# Mutational analysis of a nanobody designed against phosphoribosylglycinamide formyltransferase

The starting design was a 112-residue nanobody (VHH) that sat against a largely helical surface of phosphoribosylglycinamide formyltransferase from Chloroflexota. All structures and effects on binding described here were computed, not measured in a laboratory.

Target sequence: MAEQLRELARRIALALPETTESSDHNPAHSAFKVRDKTFCWFLNNHHGDGRIALVMKGMPGAQGVLVDADPARFFVPPYVGHKGWIGLRLDLPDVDWDQAEMLLTEAWRATAPKRVAALLEAAGPRP

Starting nanobody: EVQLVESGGGLVQAGGSLRLSCVASGIDVDDYFFAWYRQPPGNERDWVATIMIFSTLYADSVKGRFTVSRDNAKNTLYLQMNSLEPEDTATYYCWDTYNQIWGQGTLVTVSS

Here is the predicted structure of the unmutated complex.
Amino acid sequence: MAEQLRELARRIALALPETTESSDHNPAHSAFKVRDKTFCWFLNNHHGDGRIALVMKGMPGAQGVLVDADPARFFVPPYVGHKGWIGLRLDLPDVDWDQAEMLLTEAWRATAPKRVAALLEAAGPRP
Amino acid sequence: EVQLVESGGGLVQAGGSLRLSCVASGIDVDDYFFAWYRQPPGNERDWVATIMIFSTLYADSVKGRFTVSRDNAKNTLYLQMNSLEPEDTATYYCWDTYNQIWGQGTLVTVSS
Repeated sequence: MAEQLRELARRIALALPETTESSDHNPAHSAFKVRDKTFCWFLNNHHGDGRIALVMKGMPGAQGVLVDADPARFFVPPYVGHKGWIGLRLDLPDVDWDQAEMLLTEAWRATAPKRVAALLEAAGPRP
Repeated sequence: EVQLVESGGGLVQAGGSLRLSCVASGIDVDDYFFAWYRQPPGNERDWVATIMIFSTLYADSVKGRFTVSRDNAKNTLYLQMNSLEPEDTATYYCWDTYNQIWGQGTLVTVSS
């Protein structure tokens, strides 16, 4: 299950321009980076939390809205939560992969240099 | 070498429908994001739609009228255009976001 979820996350992330994957210090995790800056982690049981999740850079205010709207699926991640990053559980039934793709793409756009972000205009209204 | 070739353009009356094709070679359409753009006569290229791995996004001006799809067996993207209006008149291009490759375009003319 975890590797299948990781592969779905890879398909989204690695389709984004100039995006690479690295294994940090944990081979069960993935860091997705654009121009060497991380915009998303795939995390499996990070610090023993029993979750399989994406942790993504959030647009201003998005963390609060998503967590308030669906606290079963969205959470404030440790370490980066104070910076507005968003945790999304993948280990629940009925994961909304359209929503996951949109959030992951927005995280990439917020991290990528303007020239790179311009290659994918349709991640939403122009920034 | 990546190539994108659009086809299916032509003359259509307002209210009509048309389906455009974009045949890709050198790249698998299933693995990357692709977009449709259009360039009205004498104007800049405007974004129309993007097809991603799970989602498809549309410009407000075409939502509910246009649909993007893939045929992985034919390595082809489609743009189904319904309820066409004269303002949809343009040369339509497909775009490979990853390799930054444009197709050559196909002309759609919508008469009133």

Residues were numbered sequentially along each chain, without an antibody numbering scheme. In CDR2, Ile53 and Phe54 lay against the target helix spanning Leu8 to Ala15, while the backbone of binder residues 53 to 55 hydrogen-bonded to target Glu101. In CDR1, Asp30 formed a salt bridge with target Arg11, and Phe33 met a nonpolar patch. CDR3 and framework Trp47 rested on the target's C-terminal helix. Each mutant was made from and compared with the parent, the best design up to that point.

## 1. S55H

Ser55 in CDR2 hydrogen-bonded to target Glu101 through both backbone and side chain. S55H was predicted to be strongly unfavorable for binding and was discarded. The mutant could not be placed reliably on the target. A bulky imidazole probably could not reproduce the short reach of the serine hydroxyl to the carboxylate.

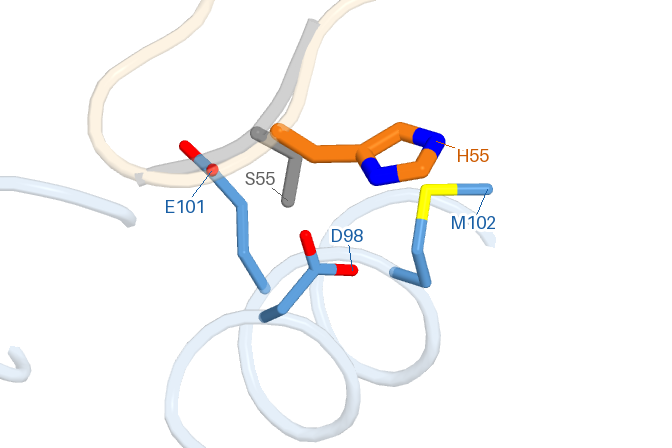
S55H near target Asp98, Glu101 and Met102, with the old side chain in gray, the new one in orange and target residues in blue. The close-ups each come from a single predicted structure, whose polar contacts are dashed; some don't hold up in repeat predictions, and the text doesn't count them.

## 2. F33Y

Phe33 in CDR1 contacted target Ala15, Leu16 and Leu120. Variant F33Y behaved in the prediction as a compromised binder and was not kept. Its binding mode was uncertain, but the added hydroxyl may have been costly to bury against these nonpolar residues.

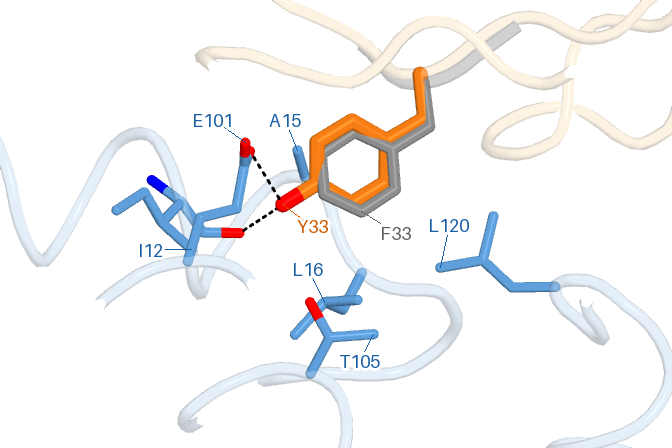
F33Y with target Ile12, Ala15, Leu16, Glu101, Thr105 and Leu120.

## 3. I53M

Ile53 in CDR2 lay against target Arg11, Ile12 and Ala15, with its backbone bonded to Glu101. The I53M substitution reduced predicted affinity, and the parent was retained. No dependable contacts emerged. Flexible methionine may have fitted the helix surface less well than the compact, β-branched isoleucine.

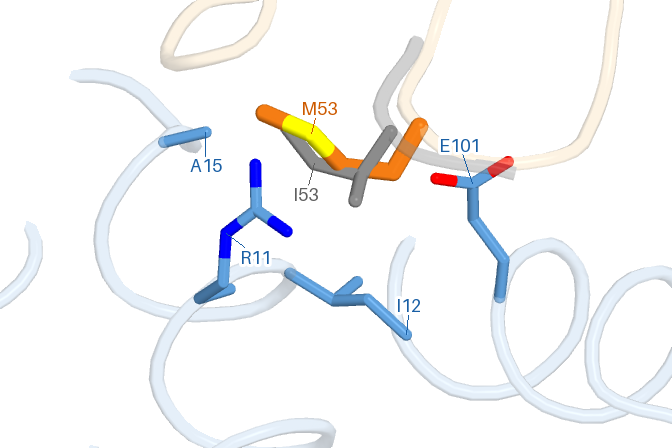
I53M beside target Arg11, Ile12, Ala15 and Glu101.

## 4. I53L and L57K

This mutant replaced the same isoleucine together with CDR2 Leu57, which touched target Met102, Ala122 and Ala123. Introducing I53L and L57K decreased the computed affinity, and neither was kept. The complex was poorly defined. Either the altered branching at binder position 53 or the new charge at a nonpolar contact could have been responsible.

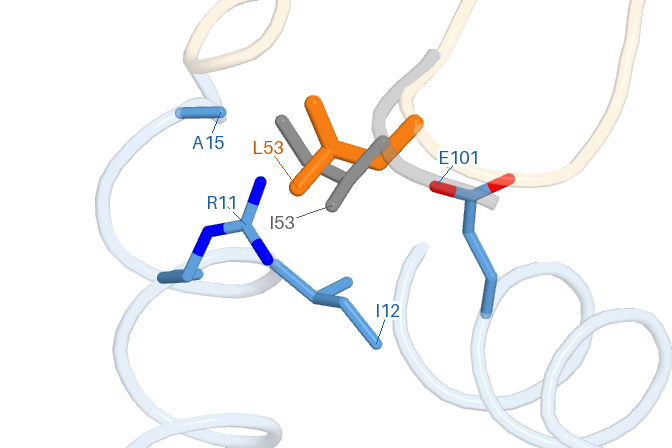
The I53L mutation with target Arg11, Ile12, Ala15 and Glu101.

## 5. Y98I

Tyr98 in CDR3 only grazed the target from Leu14 to Pro17. The Y98I variant was expected to bind more weakly than the parent and was set aside. It had no reliable placement, and such light original contacts did not readily explain the loss. The aromatic ring perhaps supported the loop's shape.

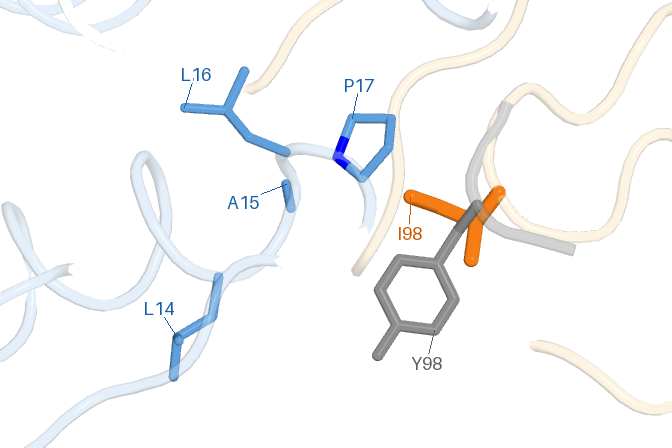
Y98I alongside target Leu14, Ala15, Leu16 and Pro17.

## 6. M52R

Met52 in CDR2 rested against target Glu101. M52R was predicted to be favorable for binding, and the mutant became the parent. Arg52 kept that contact, while binder Tyr37 gained packing against target Ala122 and Ala123 and a hydrogen bond to the Ala122 backbone. Binder Leu57 lost contact with target Met102. A positive charge plausibly suited the acidic surroundings, although no salt bridge was seen.

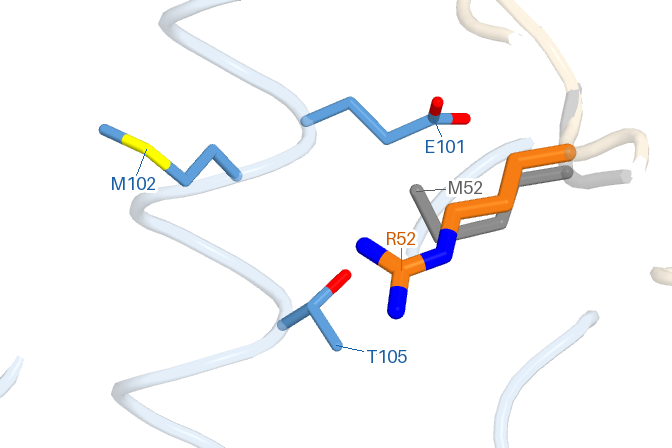
M52R with target Glu101, Met102 and Thr105.

## 7. F33W

Binder Phe33, on the patch formed by target Ala15, Leu16 and Leu120, was changed to tryptophan. Variant F33W was modelled as an improved binder and was carried forward. Trp33 contacted target Leu16, Thr105 and Leu120. Binder Trp47 gained contact with target Gly124 and a hydrogen bond to the Ala123 backbone, whereas binder Tyr98 left target Leu16. The indole probably covered the patch more fully, without tyrosine's projecting hydroxyl.

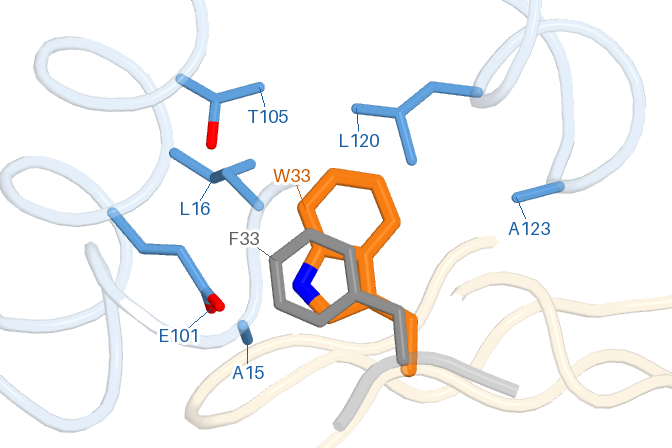
F33W among target Ala15, Leu16, Glu101, Thr105, Leu120 and Ala123.

## 8. I53K

In this parent, Ile53 touched target Arg11 and Ala15 and retained its backbone bond to Glu101. The I53K substitution sharply reduced predicted affinity and was rejected. No trustworthy arrangement was obtained. Lysine likely sacrificed nonpolar packing while bringing a positive charge close to target Arg11.

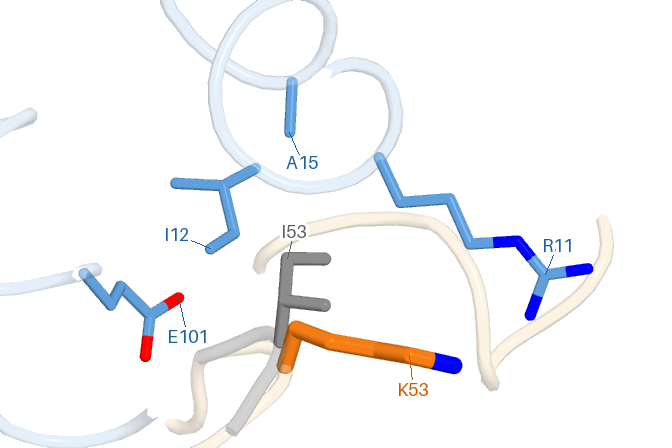
I53K near target Arg11, Ile12, Ala15 and Glu101.

## 9. Y32P

Tyr32 in CDR1 made only glancing contact with target Leu14 and Ala15. Introducing Y32P greatly decreased the computed affinity, so the parent stood. The mutant's position was unresolved. Proline restricts the backbone and lacks an amide hydrogen, and it may have distorted the loop presenting binder Asp30 and Trp33.

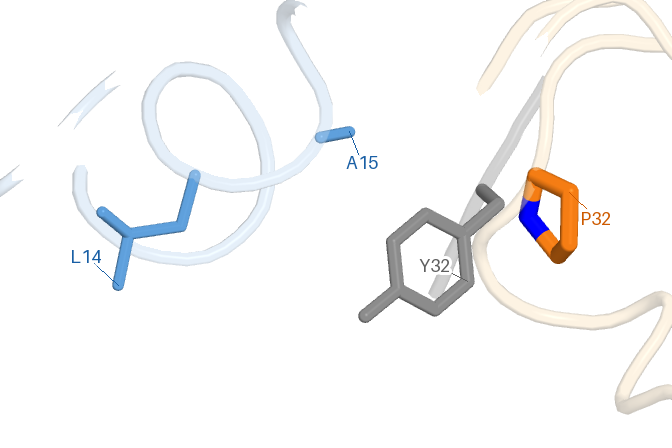
Y32P beside target Leu14 and Ala15.

## 10. I53F and T97S

Binder Ile53, against target Arg11 and Ala15, was mutated along with CDR3 Thr97, which contacted target Leu120 and Ala123. The double mutant was expected to bind far more weakly than the parent and was dropped. Its contacts could not be assigned. A phenyl ring may have crowded the target helix, but this mutant alone could not separate the two mutations.

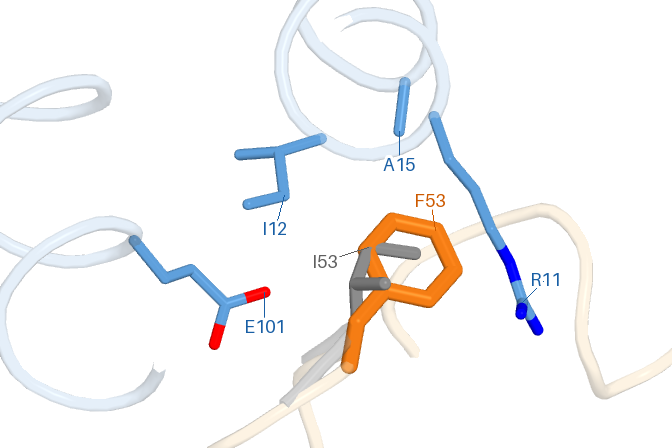
The I53F mutation with target Arg11, Ile12, Ala15 and Glu101.

## 11. Q100N

Gln100 in CDR3 brushed target Leu119. Q100N was predicted to be roughly neutral for binding and was not adopted. The shorter Asn100 made no persistent contact. Binder Tyr98 regained target Leu16, while binder Trp47 lost its hydrogen bond to target Ala123. The peripheral glutamine apparently contributed little.

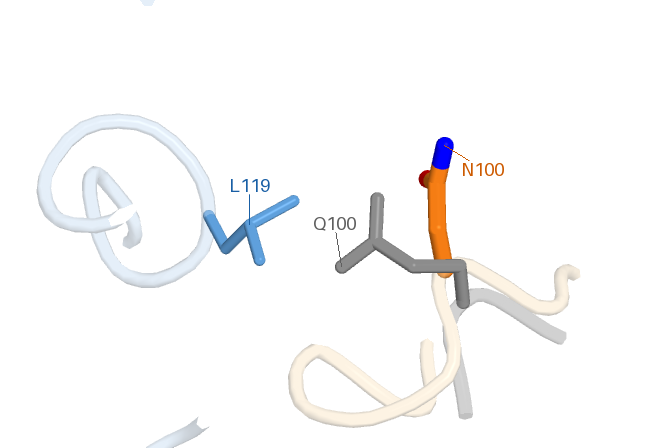
Q100N next to target Leu119.

## 12. L57E and N99K

Neither Leu57 in CDR2 nor Asn99 in CDR3 consistently touched the target in the parent. Variant L57E/N99K behaved computationally as an improved binder and became the new parent. Glu57 just reached target Pro127, and Lys99 made no lasting contact. A close approach of like charges between binder Arg52 and target Arg109 disappeared, as did binder Trp47's hydrogen bond to target Ala123 and binder Ser55's packing against target Asp98. Reduced repulsion might explain the gain, but neither mutation could be credited individually.

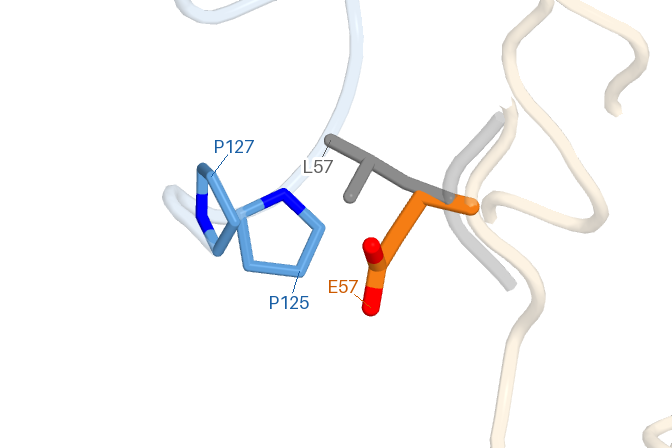
The L57E mutation with target Pro125 and Pro127.

## 13. W33L

Binder Trp33 now spanned target Leu16, Thr105, Leu120 and Ala123. The W33L substitution markedly reduced modelled affinity and was discarded. Leu33 reached only target Ala15 and Leu120, and binder Tyr37 and Trp95 lost their packing against target Ala122. New contacts from binder Ile53, Phe54 and Thr97 did not compensate. Leucine was presumably too small to bridge the patch, despite being hydrophobic.

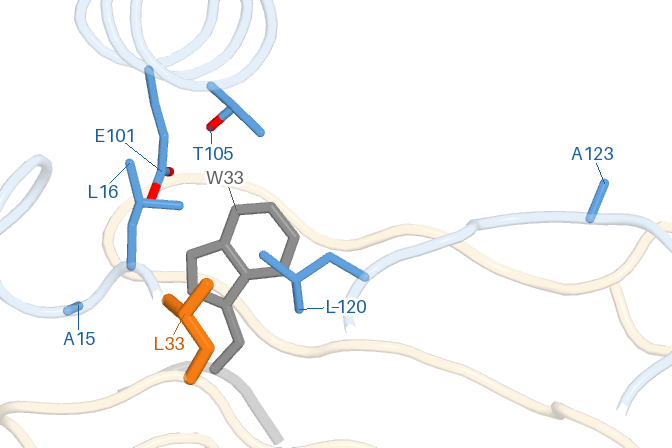
W33L among target Ala15, Leu16, Glu101, Thr105, Leu120 and Ala123.

## 14. W33K and S55F

This mutant replaced both binder Trp33, on the nonpolar patch, and binder Ser55, bonded to target Glu101. Introducing W33K and S55F severely decreased predicted affinity, and both were abandoned. No well-defined complex resulted. Burying a lysine and exchanging a hydrogen-bonding hydroxyl for a phenyl ring were each plausible causes.

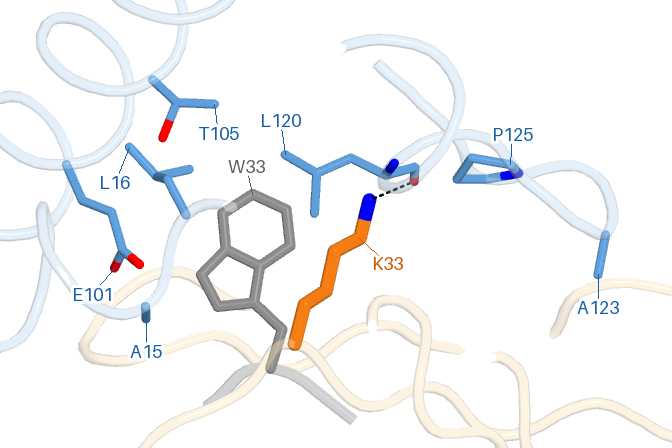
The W33K mutation with target Ala15, Leu16, Glu101, Thr105, Leu120, Ala123 and Pro125.

## 15. R52D and F54W

Binder Arg52 lay against target Glu101, while binder Phe54 nestled among target Leu8, Ile12 and Trp97 and bonded to Glu101 through its backbone. The R52D/F54W variant was expected to bind much more weakly than the parent and was not retained. Its placement was unreliable. Aspartate may have repelled the target glutamate, tryptophan may have overfilled the hydrophobic site, or both.

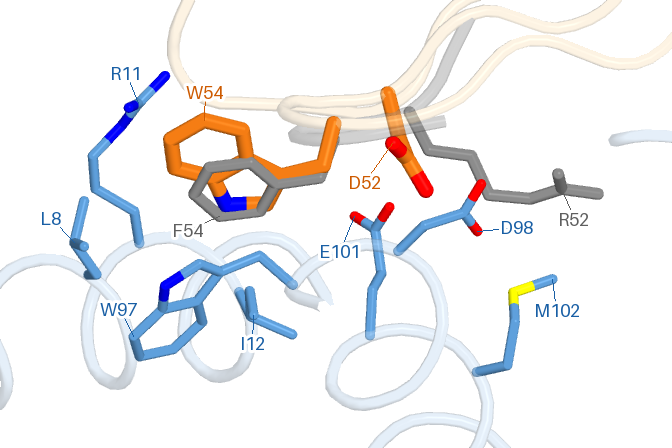
R52D and F54W superimposed on the parent's pose, with target Leu8, Arg11, Ile12, Trp97, Asp98, Glu101 and Met102.

## 16. R52P

Besides touching target Glu101, binder Arg52 directly preceded the backbone segment bonded to it. R52P was computed to be highly unfavorable for binding and was rejected. The new contacts were indeterminate. Proline removed the long, charged side chain and may also have bent CDR2 out of shape.

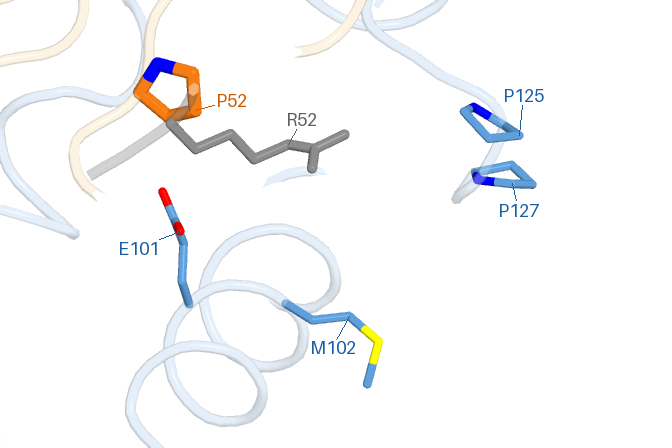
R52P near target Glu101, Met102, Pro125 and Pro127.

## 17. R52S

Here a small polar residue replaced the binder arginine lying against target Glu101. Variant R52S was modelled as a severely compromised binder, leaving the parent in place. It found no convincing orientation. Because serine lacks proline's backbone constraint, the result suggested that arginine's reach or charge itself mattered.

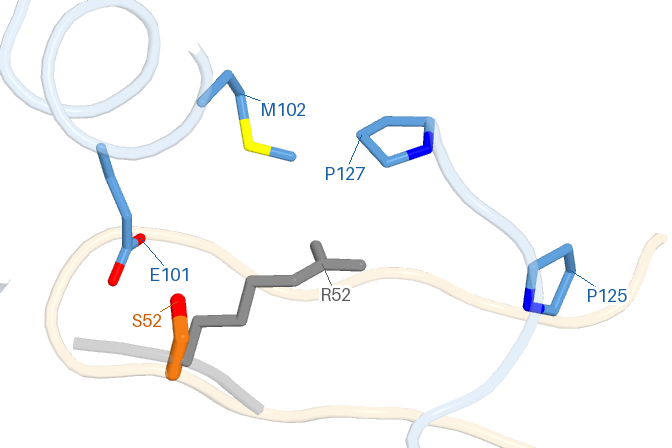
R52S superimposed on the parent's pose, with target Glu101, Met102, Pro125 and Pro127.

## 18. R52G

Glycine removed altogether the side chain with which binder Arg52 met target Glu101. The R52G substitution greatly reduced predicted affinity and was not kept. Gly52 scarcely reached the glutamate. Binder Trp33 gained a hydrogen bond to target Glu101 but lost target Ala123, and binder Ile53 picked up target Ile12. These adjustments apparently could not replace a long, cationic side chain.

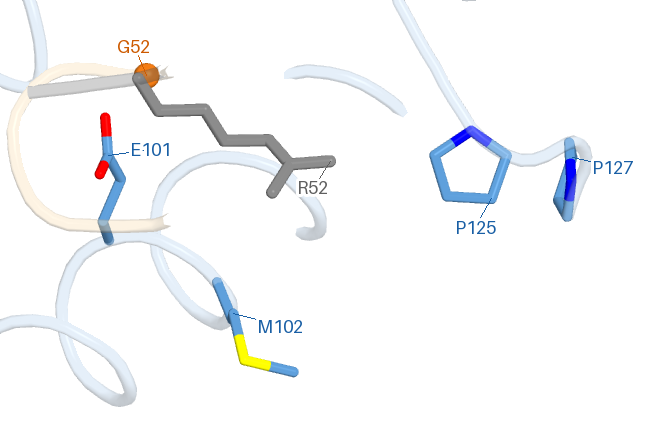
R52G with target Glu101, Met102, Pro125 and Pro127.

## 19. T97S

In this parent, CDR3 Thr97 only skimmed target Ala15, Pro17, Leu120 and Ala123. Introducing T97S increased the predicted affinity, and the mutation was kept. Ser97 still lightly touched the first three. Elsewhere, binder Ile53, Ser55 and Trp95 gained packing against target Ile12, Asp98 and Leu120, respectively. Removing a methyl group may have let the interface settle closer. The result also pointed to I53F as the likely liability in mutant 10, although the parents differed.

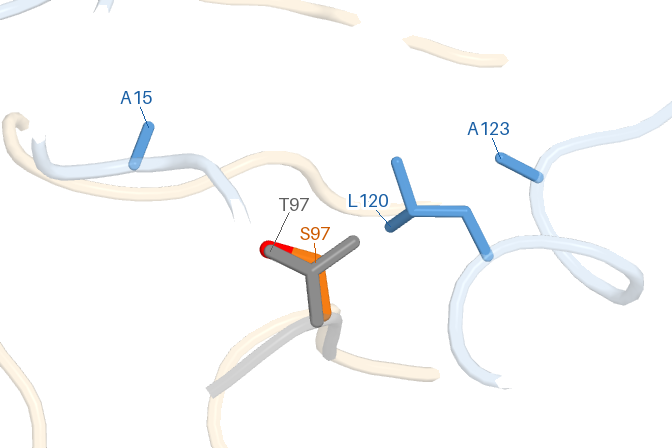
T97S beside target Ala15, Leu120 and Ala123.

## The best design and the target's preferences

The best design carried F33W, M52R, L57E, T97S and N99K. Its interface was confidently modelled, and it was predicted to be a far better binder than the starting nanobody.

Final sequence: EVQLVESGGGLVQAGGSLRLSCVASGIDVDDYWFAWYRQPPGNERDWVATIRIFSTEYADSVKGRFTVSRDNAKNTLYLQMNSLEPEDTATYYCWDSYKQIWGQGTLVTVSS

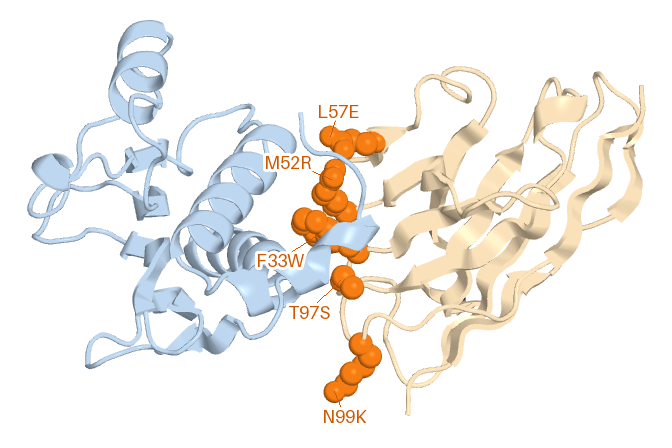
The final complex, with the target in pale blue, the binder in pale orange and side chains differing from the start as orange spheres.

The predictions favored a CDR2 that held target Glu101 through the backbone of binder residues 53 to 55 and the small hydroxyl of Ser55, with a long, positive Arg52 alongside. Binder Ile53 supplied branched, nonpolar packing against target Arg11, Ile12 and Ala15, and binder Phe54 occupied the site between target Leu8, Ile12 and Trp97. At binder position 33, a broad indole bridging target Leu16, Thr105, Leu120 and Ala123 was preferred. Binder Asp30 paired with target Arg11, and binder Tyr37, Trp47 and Trp95 lined the target's C-terminal segment, although these four were never varied. At the binder's rim, the predictions favored a small Ser97 and the combination of Glu57 with Lys99.

They disfavored short side chains at binder position 52, proline at 32 or 52, leucine or tyrosine at 33, flexible or positively charged replacements at 53, bulky rings at 55, and isoleucine in place of Tyr98.